# Minibinder design against a bacterial nicotinamide-nucleotide amidase

The target is a bacterial nicotinamide-nucleotide amidase, possibly one domain of the full protein.

Target sequence: MNHIVALSQQVGQQLLAAQQMMTSAESCTGGGVAFAITDTAGSSAWFDRAFVTYSNQAKQEMLGVRSQTLLEYGAVSEPVVVEMVHGALLHSQATIGVAISGIAGPSGATDDKPVGTVCFAWASNQGWQRVETVYFQGDRASVREQAIIHALQIISDHLSSTI

The site spans a helical face bearing Glu83, His86 and Leu90, nearby loops carrying Arg66, Asn125 and Gln126, and a strand from Gly127 to Val131. The binder is a 66-residue miniprotein.

Starting binder: QSLLAGLSEREKYRAMIEAYFEGEPDLDPTNPSNLVPASSDDDDDDGEYYFDYDAFEREMLRRRRQ

Structure prediction before any mutation:
Amino acid sequence: MNHIVALSQQVGQQLLAAQQMMTSAESCTGGGVAFAITDTAGSSAWFDRAFVTYSNQAKQEMLGVRSQTLLEYGAVSEPVVVEMVHGALLHSQATIGVAISGIAGPSGATDDKPVGTVCFAWASNQGWQRVETVYFQGDRASVREQAIIHALQIISDHLSSTI
Amino acid sequence: QSLLAGLSEREKYRAMIEAYFEGEPDLDPTNPSNLVPASSDDDDDDGEYYFDYDAFEREMLRRRRQ
């Protein structure tokens, strides 16, 4: 919690300095990124909205994720999180965003996607994109917390390299 | 002349992403041929990319001729 609070303050300062507005498209984190980034007072200056798309139907309806992409690759996949983050940017006032879909556990593993598998996509409306699959260790709470930290850390790293 | 001439980076981005969601799979942001690396340094650049707006424009012009 203390680490996330410090990271939230740092990312908020960086977003403000870069005149960027953040969104999130969240599945397994359940809105935890939005909760973390809004922990810092004044966050309406750098955070626009979150899309908590916990079901496949929500991903399609809220973010425009295509049914064929979900069918072919599954919800926990790089193609789906790429569509999620671009959908979030398209349907918001944000300039930068992150999408997260994963298997926090204790169940939900598939043959090639163990518990702890989390897919990320970051993007900006200036064309930046980063896609990554991470295999976290730990229980459900730990996987979700690590995913929130990682989502914000990569935003911070990107803002540091472009400022 | 360029279809994207005079557009800001944000406007180019929106045009490309809207076209993709409208059913233009050749503009797929998961396809590496539609992306350029964010840096020319080397392979250790953690998968950071930018959209290839020239590729997008070529595809849109190709479709006008059909």

All structures and binding effects here are computed rather than measured. Each round is compared with the parent sequence, the best design up to that point. Substitutions are always in the binder.

## Round 1

The Glu48Leu + Tyr50Arg variant is predicted to bind worse than the parent sequence. In the parent's second strand, Glu48 forms a salt bridge with target Arg130, and Tyr50 lies against target Gly127 and Trp128. The variant cannot be placed reliably. Losing an acid and adding a positive charge near Arg130 may both contribute.

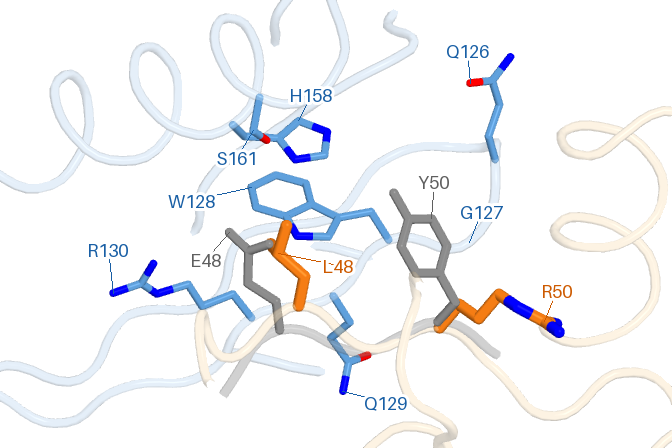
Glu48Leu + Tyr50Arg overlaid on the parent's pose near target Trp128 and Arg130, with old side chains gray, new ones orange and target residues blue. Each close-up shows one of several predicted models, with close polar atoms joined by dashes; the text counts only contacts that most of the models share.

## Round 2

With Phe21Arg + Thr30Arg + Val36Ser + Phe51Tyr, the binder is expected to grip the target less well. Parent Phe21, in the first helix, nestles among target Gly64, Glu83, His86, Gly87 and Leu90. Thr30 meets target Pro79 and Val82, Phe51 meets His86 and Gly127, and Val36 has no steady partner. The variant's pose is uncertain, but arginines plausibly suit these largely nonpolar spots poorly.

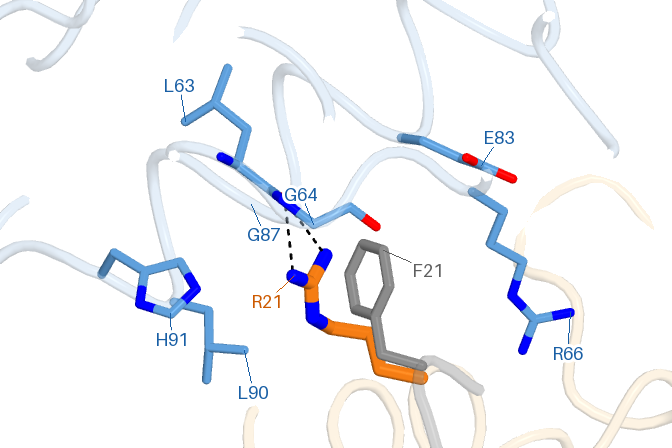
Phe21Arg near target Gly64, Glu83, Gly87 and Leu90.

## Round 3

Arg10Ala + Tyr20Phe + Phe51Ile + Glu59Arg is favorable for predicted binding, and this variant becomes the parent sequence. Ala10 still touches target Asn125. Phe20 stays against target Arg66 and Glu83 without the tyrosine's hydrogen bonds. Ile51 keeps the backbone pairing with target Gly127 but leaves His86, and position 59 remains off the interface. Binder Glu48 also loses its salt bridge. The contacts do not explain the gain, and no single substitution can be credited.

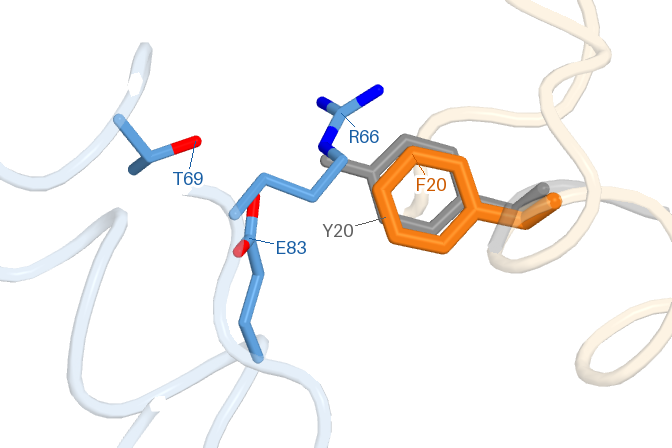
Tyr20Phe beside target Arg66 and Glu83.

## Round 4

The Tyr13Phe variant looks like a far worse binder than the parent in the prediction. Tyr13, in the first helix, hydrogen-bonds to target His86 and rests against His86, Leu89 and Asn125. Removing only its hydroxyl leaves no dependable pose, which suggests that this hydrogen bond anchors the helix.

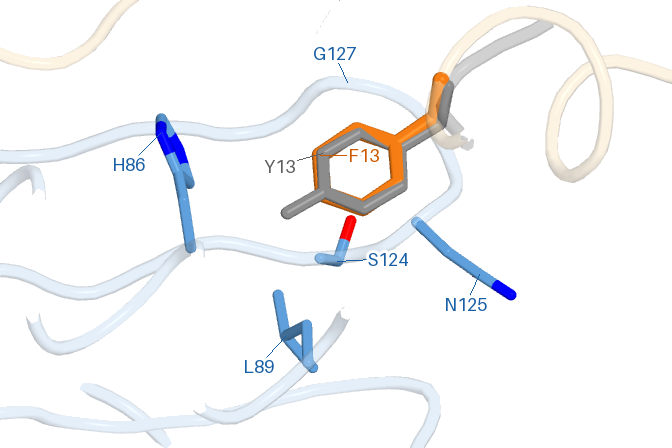
Tyr13Phe near target His86, Leu89 and Asn125.

## Round 5

With Glu9Val + Leu35Phe, the modelled grip weakens. Val9 touches target Gln126 as glutamate did, and Phe35, in the first strand, settles against target Gln129, which leucine only grazed. Binder Ile17 also reaches target Leu90, and the Glu48 salt bridge returns. These added contacts do not account for the decline, though valine's low helix propensity might contribute.

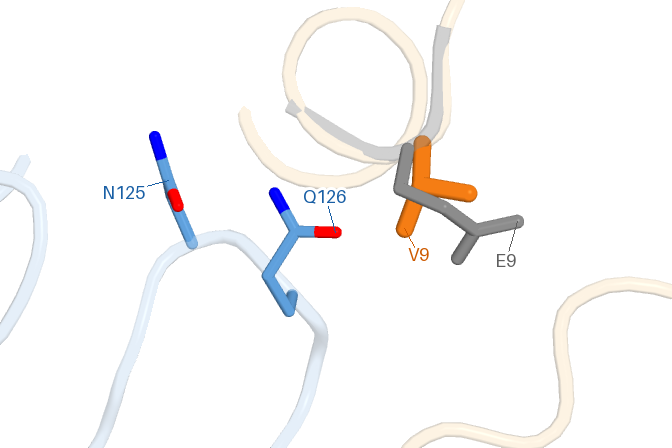
Glu9Val beside target Asn125 and Gln126.

## Round 6

Ala10Leu + Leu35Met + Asp46Gln + Ile51Leu is computed to be unfavorable for binding. Each position keeps its target partner: 10 with Asn125, 51 with Gly127, and, faintly, 35 with Gln129 and 46 with Arg130. Binder Ile17 gains target Leu90 while Thr30 loses target Pro79, shifts that point to no clear cause.

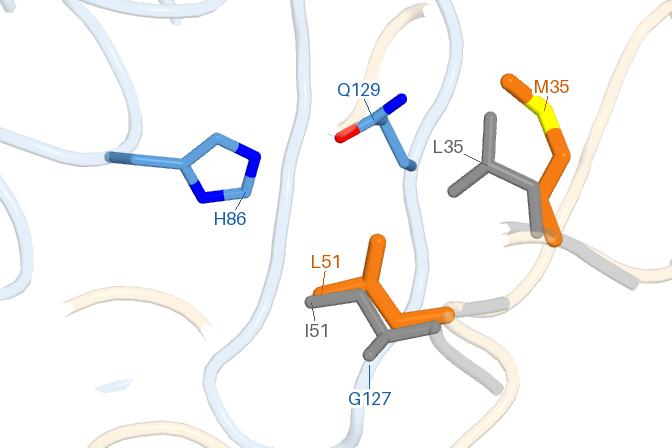
Ile51Leu and Leu35Met near target His86, Gly127 and Gln129.

## Round 7

The Ile17Leu + Tyr49Asn + Tyr50Arg + Tyr53Asp variant is predicted to be a much poorer binder. In the parent, Ile17 touches target His86, Tyr49 pairs its backbone with Gln129, Tyr50 covers Gly127 and Trp128, and Tyr53 skims Asn125 through Gly127. No reliable pose emerges. Replacing three aromatic rings with polar groups may undermine the pairing strand and its surroundings.

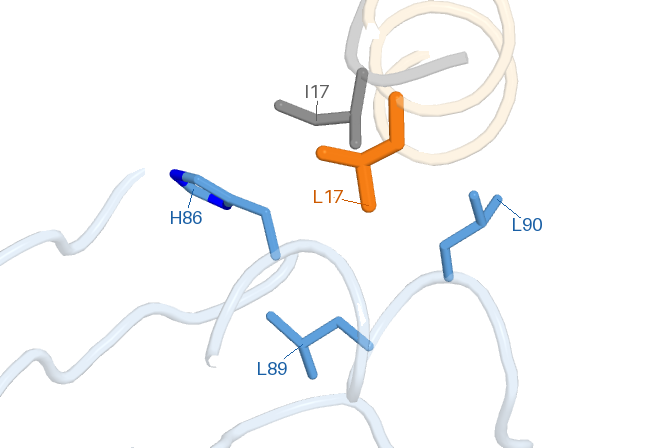
Ile17Leu near target His86, Leu89 and Leu90.

## Round 8

With Ala10Tyr + Phe20Leu + Phe21Trp + Glu48Val, the binder is expected to hold the target far less well, and its placement is uncertain. Tryptophan may crowd the hollow that Phe21 fills by target Gly64 and Gly87. The other substitutions enlarge the residue facing target Asn125, remove the ring against Arg66 and Glu83, and give up Glu48's hydrogen bond to target Trp128. Their effects cannot be separated.

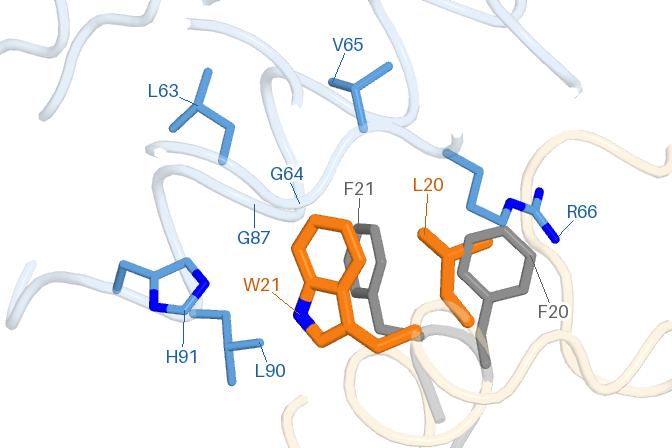
Phe21Trp and Phe20Leu near target Gly64, Arg66, Gly87 and Leu90.

## Round 9

Tyr53Phe improves predicted binding and is carried forward. Tyrosine at this position in the second helix only brushes target Asn125, Gln126 and Gly127, whereas phenylalanine sits against Gln126 and Gly127. Binder Ile17 also gains target Leu90. Dropping the hydroxyl probably lets the ring approach without burying an unpaired polar group.

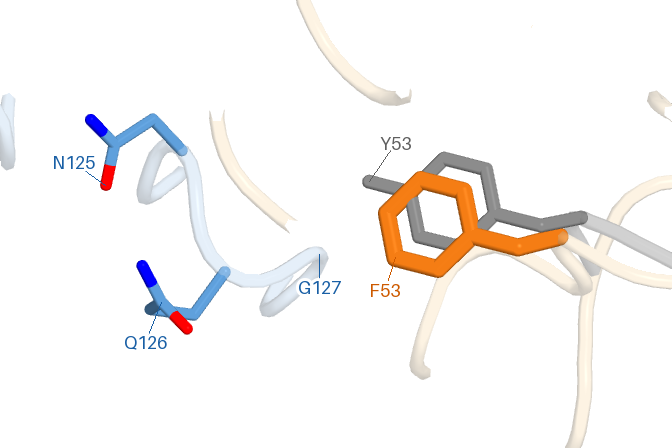
Tyr53Phe beside target Asn125, Gln126 and Gly127.

## Round 10

The Asp46Ser variant looks neither better nor worse in the prediction, so the parent stays. Aspartate in this loop only grazes target Arg130, and serine grazes Arg130 and Val131. The charge appears to contribute little in this parent.

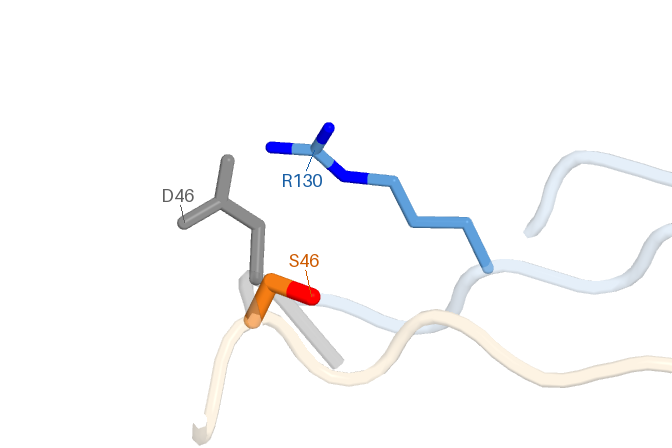
Asp46Ser near target Arg130.

## Round 11

With Glu24Ala, the computed grip is about the same, and the substitution is not kept. Neither side chain at this loop position makes steady contact with the target, which probably explains the indifference.

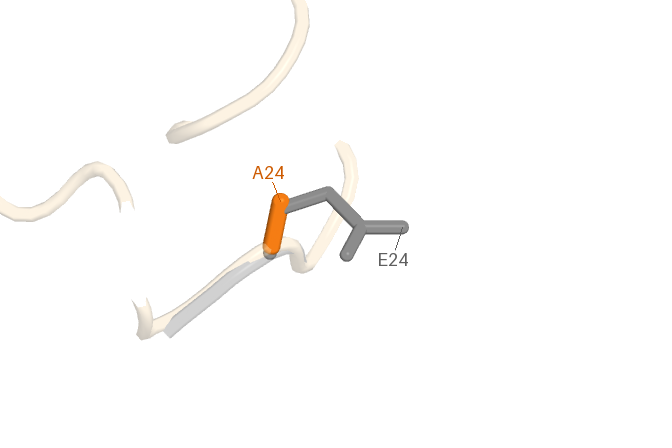
Glu24Ala, with no target residue close enough to be drawn.

## Round 12

Met16Tyr + Asp28Ser is predicted to favor binding, and the pair joins the parent sequence. Position 16, in the first helix, has no steady target contact before or after. Ser28 gives up the aspartate's salt bridge to target Arg66, which now hydrogen-bonds to the backbone of binder Phe20. Binder Glu48 regains its salt bridge with target Arg130 but leaves Trp128, and binder Arg14 loses contact with target Leu90. Freeing Arg66 for a new partner may help, but neither substitution is tested alone.

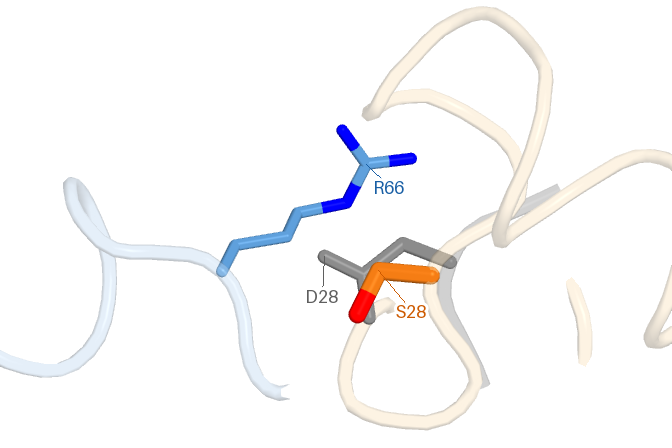
Asp28Ser near target Arg66.

## Round 13

The Phe20Asp + Pro29Tyr variant is modelled as a far worse binder, with no trustworthy pose. Parent Phe20 lies against target Arg66 and Glu83, where aspartate would offer less surface and could repel the glutamate. Pro29 fits against target Val82 and His86 and makes a backbone hydrogen bond to Gln129. A bulky tyrosine may distort that loop.

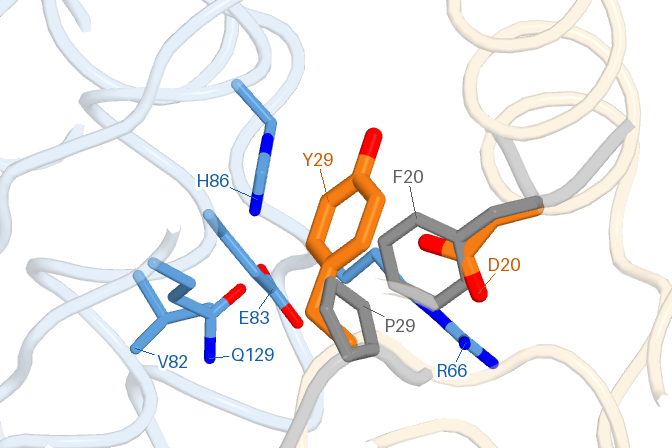
Pro29Tyr and Phe20Asp near target Arg66, Val82, Glu83, His86 and Gln129.

## Round 14

With Ser33Ala, the expected grip is essentially unchanged, and the parent is retained. This loop position has no steady target partner with either residue. Binder Glu48 picks up contact with target Trp128, to no evident benefit.

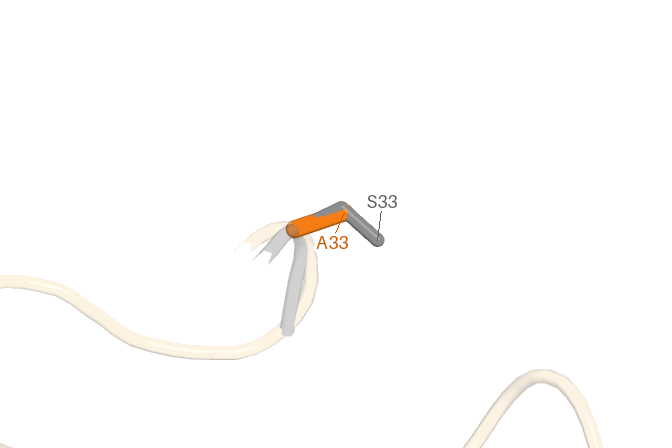
Ser33Ala, with no target residue within drawing range.

## Round 15

Glu9Phe + Glu48Phe is unfavorable for predicted binding. Phe9 keeps the contact with target Gln126, while Phe48 lies against target Trp128 and Arg130 but cannot form the salt bridge. Every nonpolar replacement at either position belongs to a poorer variant, suggesting a preference for polar side chains, though none is tested singly.

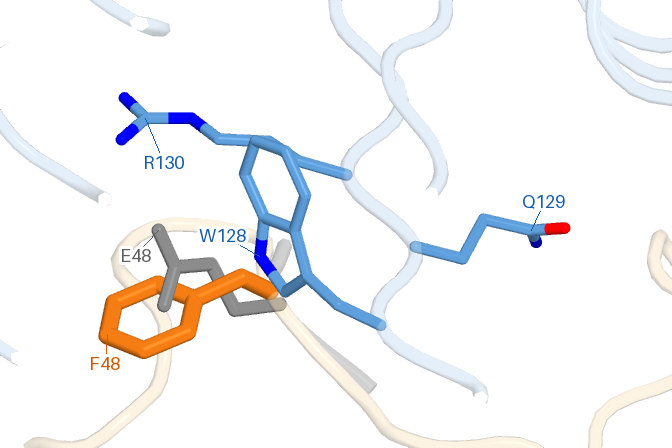
Glu48Phe beside target Trp128, Gln129 and Arg130.

## Round 16

The Glu24Ala + Ser40Asp variant is predicted to bind about as well as the parent, which stays. Ala24 just brushes target Arg66, position 40 remains without a steady contact, and binder Glu48 again touches target Trp128. Both loop positions seem peripheral.

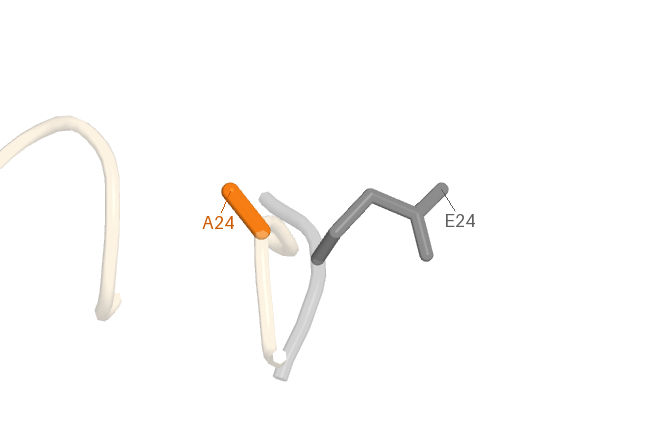
Glu24Ala, with no target residue near enough to appear.

## The final design

The best design is the round 12 variant, carrying Arg10Ala + Met16Tyr + Tyr20Phe + Asp28Ser + Phe51Ile + Tyr53Phe + Glu59Arg. It is predicted to bind far better than the starting binder, with a confidently modelled interface.

Final binder: QSLLAGLSEAEKYRAYIEAFFEGEPDLSPTNPSNLVPASSDDDDDDGEYYIDFDAFERRMLRRRRQ

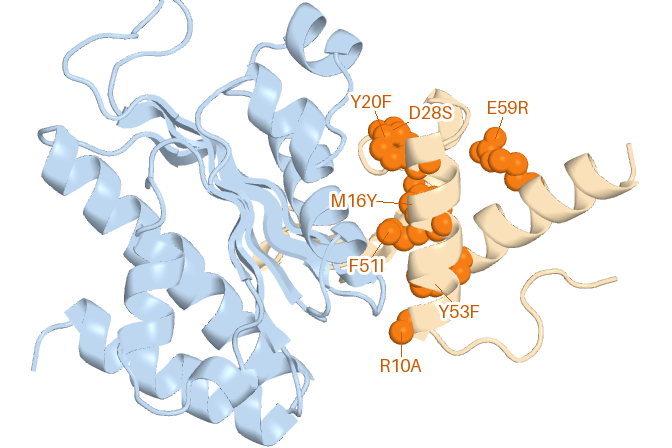
The final complex, with the target pale blue, the binder pale orange and side chains that differ from the start as orange spheres.

## What the target wants

On the target's helical face, the predictions favor a binder helix with Tyr13 hydrogen-bonded to His86, Ile17 against His86 and Leu90, Phe20 against Arg66 and Glu83, and Phe21 in the hollow by Gly87. Compact Pro29 and Thr30 cover target Val82.

Along the target's strand, they favor backbone pairing from binder positions 49 and 51, an aromatic Tyr50 by Trp128, and a nonpolar Phe53 against Gln126 and Gly127. Binder Asp46 and Glu48 both form salt bridges with target Arg130 in the final model, although serine is tolerated at 46 in an earlier parent. Loop positions 24, 33 and 40 accept the modest changes tried.

The clearest thing to avoid is removing the Tyr13 hydroxyl. Combined substitutions also argue, less directly, against charge or extra bulk at 21, an acid at 20, a large ring at 29, arginine at 50, and nonpolar residues at 9 and 48.